# Side-chain preferences at a nanobody interface with ribonuclease VapC

The nanobody examined here covers a largely helical surface of the bacterial ribonuclease VapC. Alanines, leucines and an isoleucine give this surface hydrophobic patches, interspersed with arginines and acidic residues, while adjoining loops contribute an arginine and a proline.

Target sequence: MIHLDTSVLVDALTGPRRSARALRRAIEQGERILLSTLVVYEWLRGPRSDEELAAQEALFPRESAVAFGREEAALAATLYRAVRRPRGREIDLAVAACAITHGAQFWTLNSEDFRDVPELALFAPGGA

Starting nanobody: EVQLVESGGGLVQAGGSLRLSCAASGSISSFLFAGWYRQAPGKQRVVVASIRSDGITFYSNSVKGRFTISRDNAKNTVYLQMNSLKPEDTAVYYCWLFDVDFENYWGQGTQVTVSS

In silico complex, binder last:
């Protein structure tokens, strides 16, 4: 089970789509891919074309997104107090909390920004 | 190049049924997803139903229990059985295919009109 960060979703579906091959492999291997409603929020507030929105809805319909609920809120607050430099990372820590509460590996292009997050398992796509 | 051709749309009274078909000119066995979107005038295209290459299905909440997606790989065809149709189901229905290279292919659309 893999929870996508917004960075991977954007990098897979927009521009040169550099993450598309790795995402395809994960899907073909039968991996369950999660988006939280926070990732959906970040995706939709950005400059997306109709084709990019269609691709996102085909792969990861908004109706299937996992909620940021009471457990995630409590954990996100704990993570905020635990990391050294939490300021400006509020959404990142909330998304990480969603991955942790679902027992998912977290897939991000910004893995260095998450190495200090306790209990977060980072996903490393095979072969770069 | 894959080309998609929809058929089966039309005018139907509320409570009626239609079956949409989508024939692919190329091989659809190389797709990740196939399915149906719909678009009402002035609205965005929204997913109605999809089927993954391994047979896993998705239905939007607005159509669950009323619509059924299926595929026939031998005919390169995707079907949408639409039962208990409502006026709010009125839209242009698009077949789509999302291939292994993350490219979208769209049909030209077929009009479905549900009269009260």
């Amino acid at each position: 089970m893999i929870h996508l960060d917004t960075s991977v979703l954007v990098d897979a579906l927009t521009g040169p789509r550099r993450s598309a091959r790795a995402l395809r492999r994960a899907i073909e291997q039968g991996e369950r891919i999660l988006l939280s409603t926070l990732v959906v929020y970040e995706w939709l507030r950005g400059p997306r074309s109709d084709e990019e929105l269609a691709a996102q809805e085909a792969l990861f319909p908004r109706e299937s997104a996992v909620a940021f609920g009471r457990e995630e809120a409590a954990l996100a607050a704990t993570l905020y107090r635990a990391v050294r430099r939490p300021r400006g990372r509020e959404i990142d820590l909330a998304v990480a909390a969603c991955a942790i509460t679902h027992g998912a590996q977290f897939w991000t292009l910004n893995s260095e920004d998450f190495r200090d997050v306790p209990e977060l398992a980072l996903f490393a796509p095979g072969g770069a | 190049e894959v080309q998609l051709v929809e058929s089966g749309g039309g005018l139907v009274q509320a409570g009626g049924s239609l079956r949409l078909s989508c024939a692919a000119s190329g091989s659809i066995s190389s797709f990740l997803f196939a399915g149906w979107y719909r678009q009402a005038p002035g609205k965005q295209r929204v997913v109605v139903a999809s089927i993954r290459s391994d047979g896993i299905t998705f239905y939007s909440n607005s159509v669950k229990g009323r619509f059924t997606i299926s595929r026939d790989n031998a005919k390169n065809t995707v079907y949408l059985q639409m039962n208990s149709l409502k006026p709010e189901d009125t839209a242009v229905y698009y077949c789509w295919l999302f291939d292994v290279d993350f490219e979208n292919y769209w049909g030209q659309g077929t009009q479905v009109t549900v009269s009260s």

Residues are numbered sequentially along each chain, not by an antibody scheme. All structures and binding changes are computational predictions, not observations. Each mutant is built on, and compared with, the best design so far, called the template.

In the starting complex, binder F102 in CDR3 lies against target L13, A20, L23, R24 and L59, and binder W96 and F98 cover target A55, A58 and L59. CDR1 meets target R24, E28 and L59, and CDR2 reaches target P61.

## The CDR loops across the helical face

When L32->H + F58->P + Y59->N is modelled, the complex is destabilized. In the template, binder L32 rests on target R24 and E28, binder F58 covers target P61, and binder Y59 grazes target E63. The mutant cannot be placed reliably, so its contacts are unknown. Loss of hydrophobic surface and proline's backbone constraints are both plausible causes.

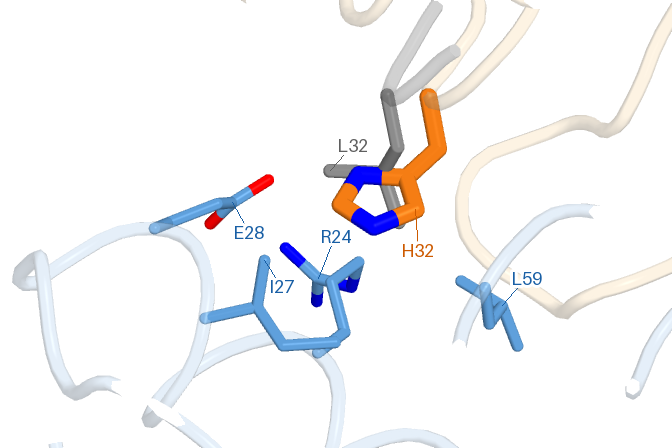
Binder L32->H beside target R24, I27, E28 and L59, with the old side chain gray, the new one orange and target residues blue. Throughout, dashed lines are the polar contacts of just the one model drawn; the description keeps to bonds found in a majority of the models.

Following N104->M, predicted binding is enhanced. Binder N104 only brushes target E51 and A55, whereas methionine packs against A55, suggesting that a longer, nonpolar side chain better suits this alanine-rich helix. Binder V47 also gains contact with target E57, and binder R52 a hydrogen bond to the backbone of target E31. This mutant becomes the template.

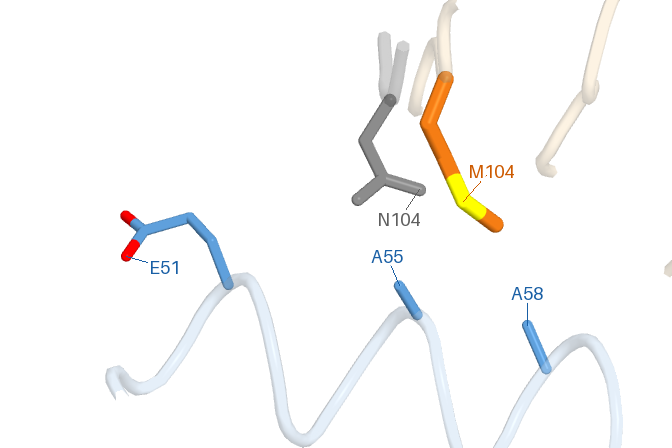
Binder N104->M with target E51, A55 and A58.

The computed verdict on L32->N + V100->E + F102->Y is a large loss. Previously, binder L32 contacts target R24, I27 and E28, the backbone of binder V100 hydrogen-bonds to target R24, and binder F102 lies on target A20, L23 and R24. No dependable binding geometry emerges afterwards. Every mutation adds polarity near a partly hydrophobic patch, which may be costly, but their effects cannot be separated.

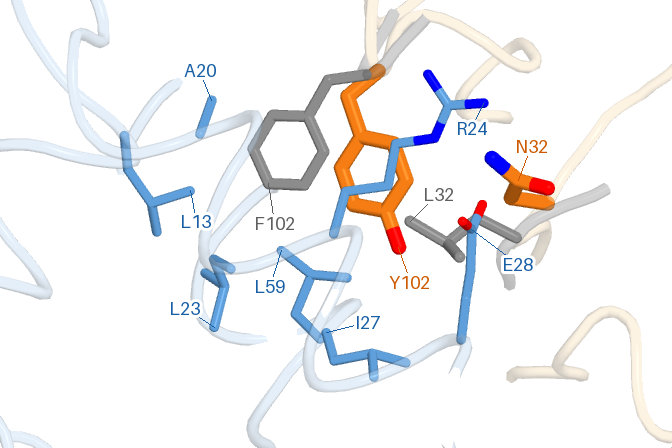
Binder F102->Y and L32->N with target L13, A20, L23, R24, I27, E28 and L59.

With F33->L + D54->Y introduced, predicted affinity holds about steady, and the template is retained. Binder L33 keeps phenylalanine's contact with target L59 but loses target I27, which binder F102 picks up, perhaps in compensation. Binder position 54 remains peripheral, exchanging glancing contacts with target I27 and G30 for one with target E28.

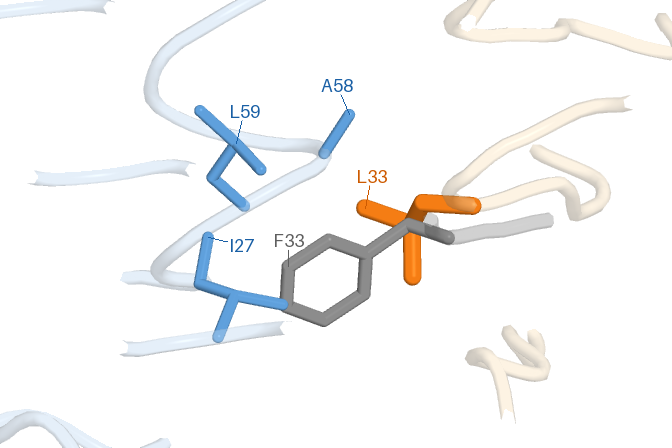
Binder F33->L with target I27, A58 and L59.

Binding after R52->E + F58->L is predicted to be greatly reduced. In the template, binder R52 leans on target I27 and hydrogen-bonds to the backbone of target I27 and E31, while binder F58 covers target P61. The mutant's placement is uncertain. Glutamate cannot replace arginine as a donor to backbone carbonyls, although removal of the aromatic ring could also contribute.

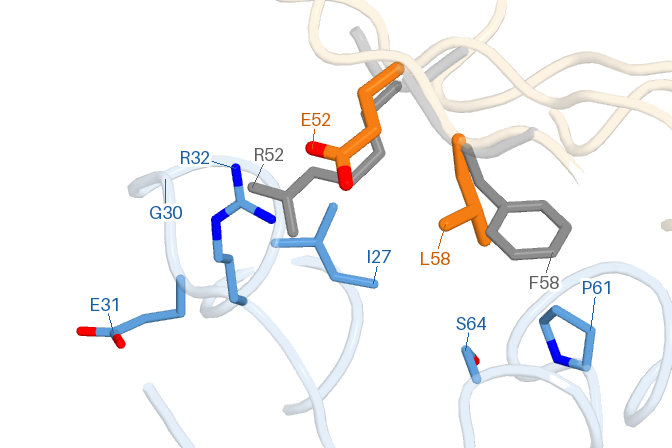
Binder F58->L and R52->E, superimposed on the template's pose, with target I27, G30, E31, R32, P61 and S64.

## The surfaces around target R24 and A58

Once L32->F is made, the modelled interaction is essentially preserved. The ring covers the same target residues as leucine: R24, I27 and E28. Binder Q44 gains a hydrogen bond to target R62, binder V47 reaches target P61, and binder W106 shifts from target A54 to E51. These changes bring no net benefit, and the template stands.

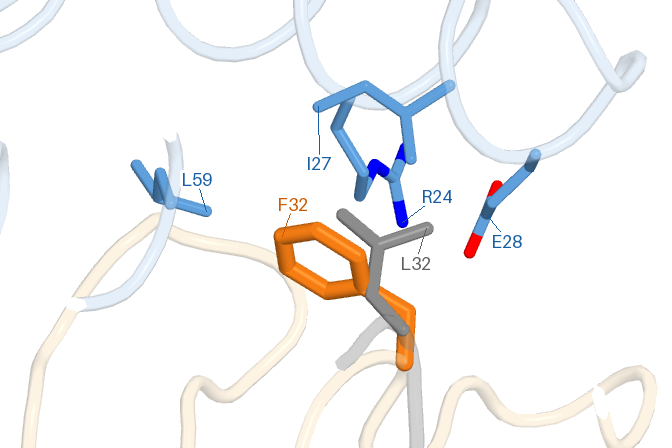
Binder L32->F with target R24, I27, E28 and L59.

When V100->L is modelled, the stability of the complex is largely unaffected, and the mutation is not adopted. Leucine adds packing against target R24 and keeps the hydrogen bond to it. That bond uses the binder's backbone, which may explain why either aliphatic side chain serves.

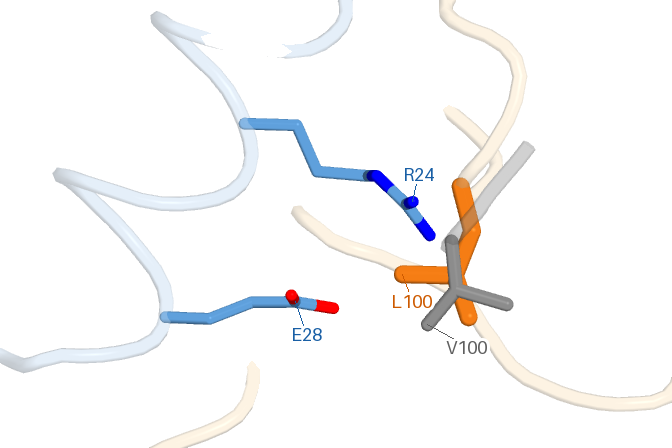
Binder V100->L with target R24 and E28.

Following L32->F + W96->Y, predicted binding is greatly enhanced, and both mutations enter the template. Binder F32 retains leucine's contacts. Binder Y96 lies on target A58 as tryptophan does, but adds a hydrogen bond to its backbone. Binder F33 also reaches target A58, while binder W106 leaves target A54. Since L32->F alone is neutral, the gain probably comes from Y96, by itself or together with F32. Its hydroxyl may supply a well-placed bond to a residue whose side chain offers none.

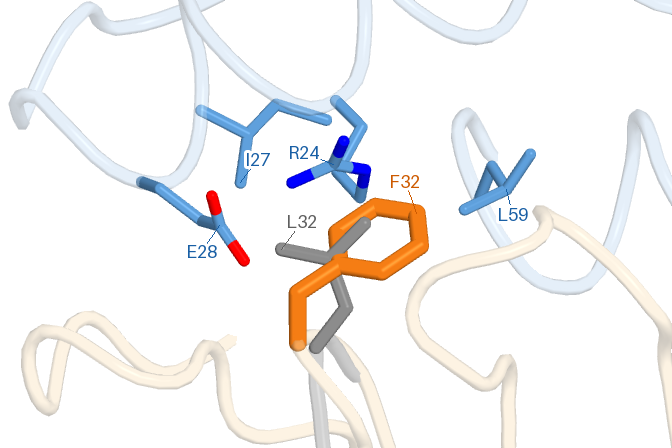
Binder L32->F with target R24, I27, E28 and L59.

For S50->R, the computed verdict is a loss. Binder S50 scarcely reaches target A58, whereas arginine hydrogen-bonds to its backbone, and binder Y37 gains contacts with target A54 and E57. However, binder F33 loses target A58, and binder R52 loses its packing on target I27 and its bond to target E31. The bulky arginine may gain its bond at its neighbours' expense.

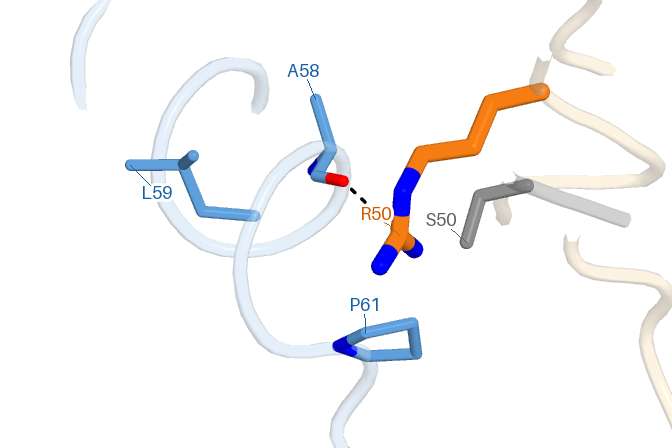
Binder S50->R with target A58, L59 and P61.

With A34->M + F102->L introduced, predicted affinity falls. Binder L102 keeps target A20, L23, R24 and L59, but lacks phenylalanine's contact with target L13 and its backbone hydrogen bond to target R17. Leucine may be too small to span the patch. Neither residue at binder position 34 contacts the target consistently, although methionine could act through the nanobody's fold, and several contacts elsewhere rearrange.

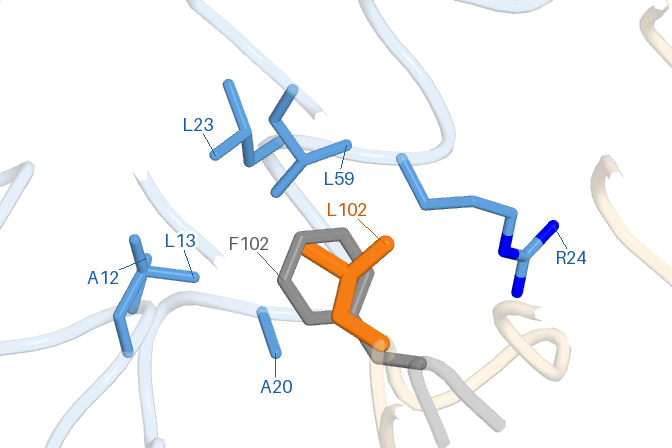
Binder F102->L with target A12, L13, A20, L23, R24 and L59.

## The charged rim and the patch around target L59

Binding after F58->Y + F98->L + E103->R is predicted to improve, and all three mutations are carried forward. Binder Y58 stays on target P61 and trades contact with target S64 for a hydrogen bond to target E63, a natural partner for its hydroxyl. Binder L98 keeps target A55 and L59 but releases A58, while binder Y37 gains bonds to the backbone of target A54 and A58. Binder R103 packs against target R17, replacing a salt bridge with a like-charge pairing. Charge alone argues against this exchange, and the other mutations may be compensating for it.

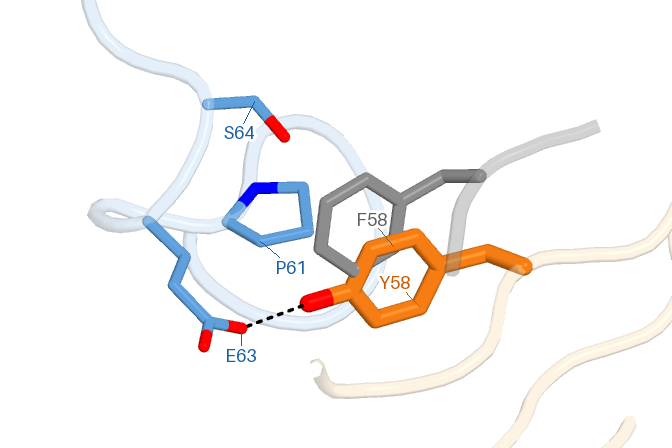
Binder F58->Y with target P61, E63 and S64.

Once F32->V + R103->Q is made, the modelled interaction is severely undermined. Binder F32 spans target R24, I27, E28 and L59, whereas valine reaches only R24. Binder Q103 replaces the like-charge contact with a hydrogen bond to target R17, and binder L98 loses target A55. Diminished packing is the likelier cause, although neither mutation is tested alone.

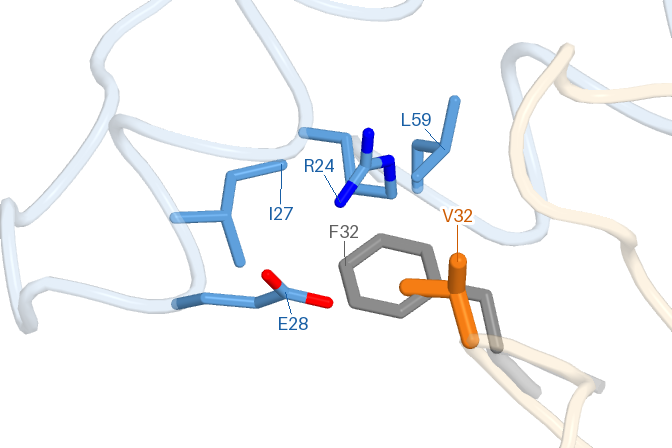
Binder F32->V with target R24, I27, E28 and L59.

When F33->L + R103->P is modelled, the complex is destabilized. Binder residue 33 moves from target L59 to A58, and binder P103 only skims target R17 and E51, where arginine packs against R17. Binder R52, N61 and W106 also lose interactions. Because F33->L is tolerated in an earlier pairing, proline's restriction of CDR3 is a plausible, unproven explanation.

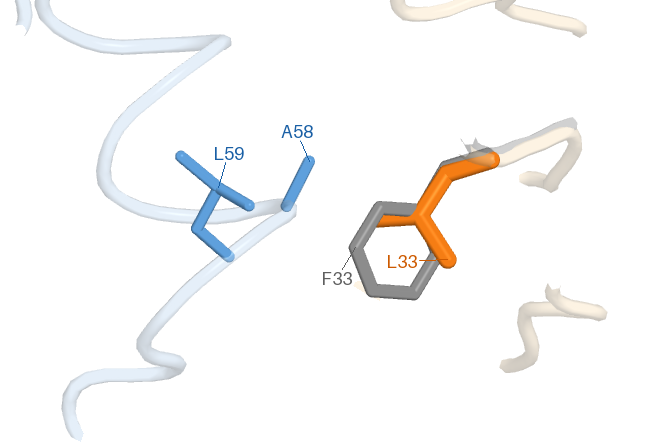
Binder F33->L with target A58 and L59.

The computed verdict on F32->V + F33->Y + L98->Y is a large loss. Binder V32 keeps target R24 and I27 but gives up E28 and L59. Both tyrosines extend their predecessors' packing, and binder Y33 and Y98 hydrogen-bond to the backbone of target L59 and A55, respectively. Additional contacts thus guarantee no gain. Valine again accompanies a steep decline, though crowding by the tyrosines may contribute.

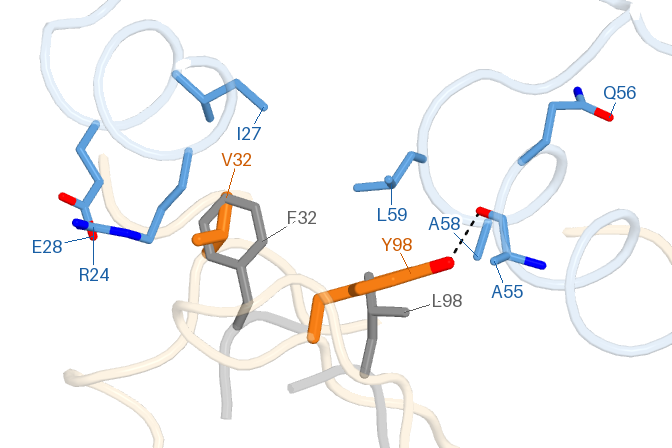
Binder F32->V and L98->Y with target R24, I27, E28, A55, Q56, A58 and L59.

With F33->I + V100->L introduced, predicted affinity rises, and the mutant becomes the template. Binder I33 only grazes target A58 and L59, where phenylalanine rests on L59. Binder L100 keeps valine's backbone bond and packing with target R24. Binder M104 gains target A58 and binder V47 gains target E57, while binder Y37, N61 and W106 lose interactions. The earlier neutrality of V100->L hints at a role for I33, but the contacts do not clearly explain the gain.

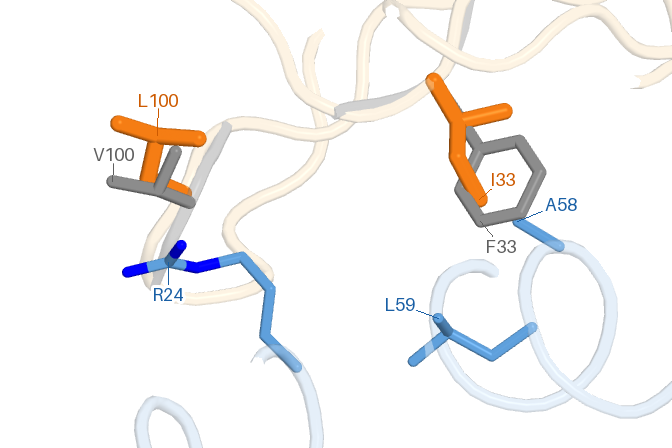
Binder V100->L and F33->I with target R24, A58 and L59.

## The interface as a whole

The best design carries L32->F + F33->I + F58->Y + W96->Y + F98->L + V100->L + E103->R + N104->M. Its interface is modelled with confidence, and it is predicted to bind far better than the starting nanobody.

Final sequence: EVQLVESGGGLVQAGGSLRLSCAASGSISSFFIAGWYRQAPGKQRVVVASIRSDGITYYSNSVKGRFTISRDNAKNTVYLQMNSLKPEDTAVYYCYLLDLDFRMYWGQGTQVTVSS

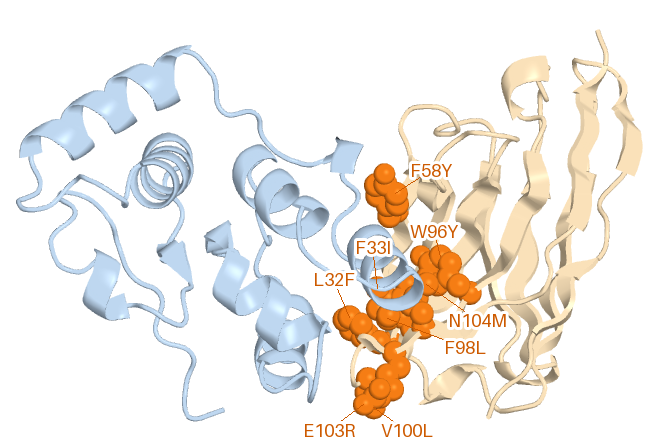
The whole final complex, with the target pale blue, the binder pale orange and side chains that differ from the start as orange spheres.

The predictions favor broad hydrophobic coverage around target R24, with phenylalanine at binder position 102 and phenylalanine or leucine at 32. Valine or leucine serves at binder position 100, whose backbone bonds to that arginine. Against the alanine-rich helix, the best-supported choices are binder M104, for nonpolar packing, and Y96, for packing combined with a bond to the target backbone, although that bond is not evident in the final model. At the rim, the predictions favor keeping binder R52 against target I27 and placing binder Y58 against target P61 and E63. Support for binder Y58, I33, L98 and R103 comes only from combined mutations.

They disfavor arginine at binder position 50 and combinations containing valine or a polar residue at 32, leucine or tyrosine at 102, glutamate at 52, or proline at 58 or 103. On this surface, a new hydrogen bond appears most useful when the surrounding hydrophobic packing largely survives.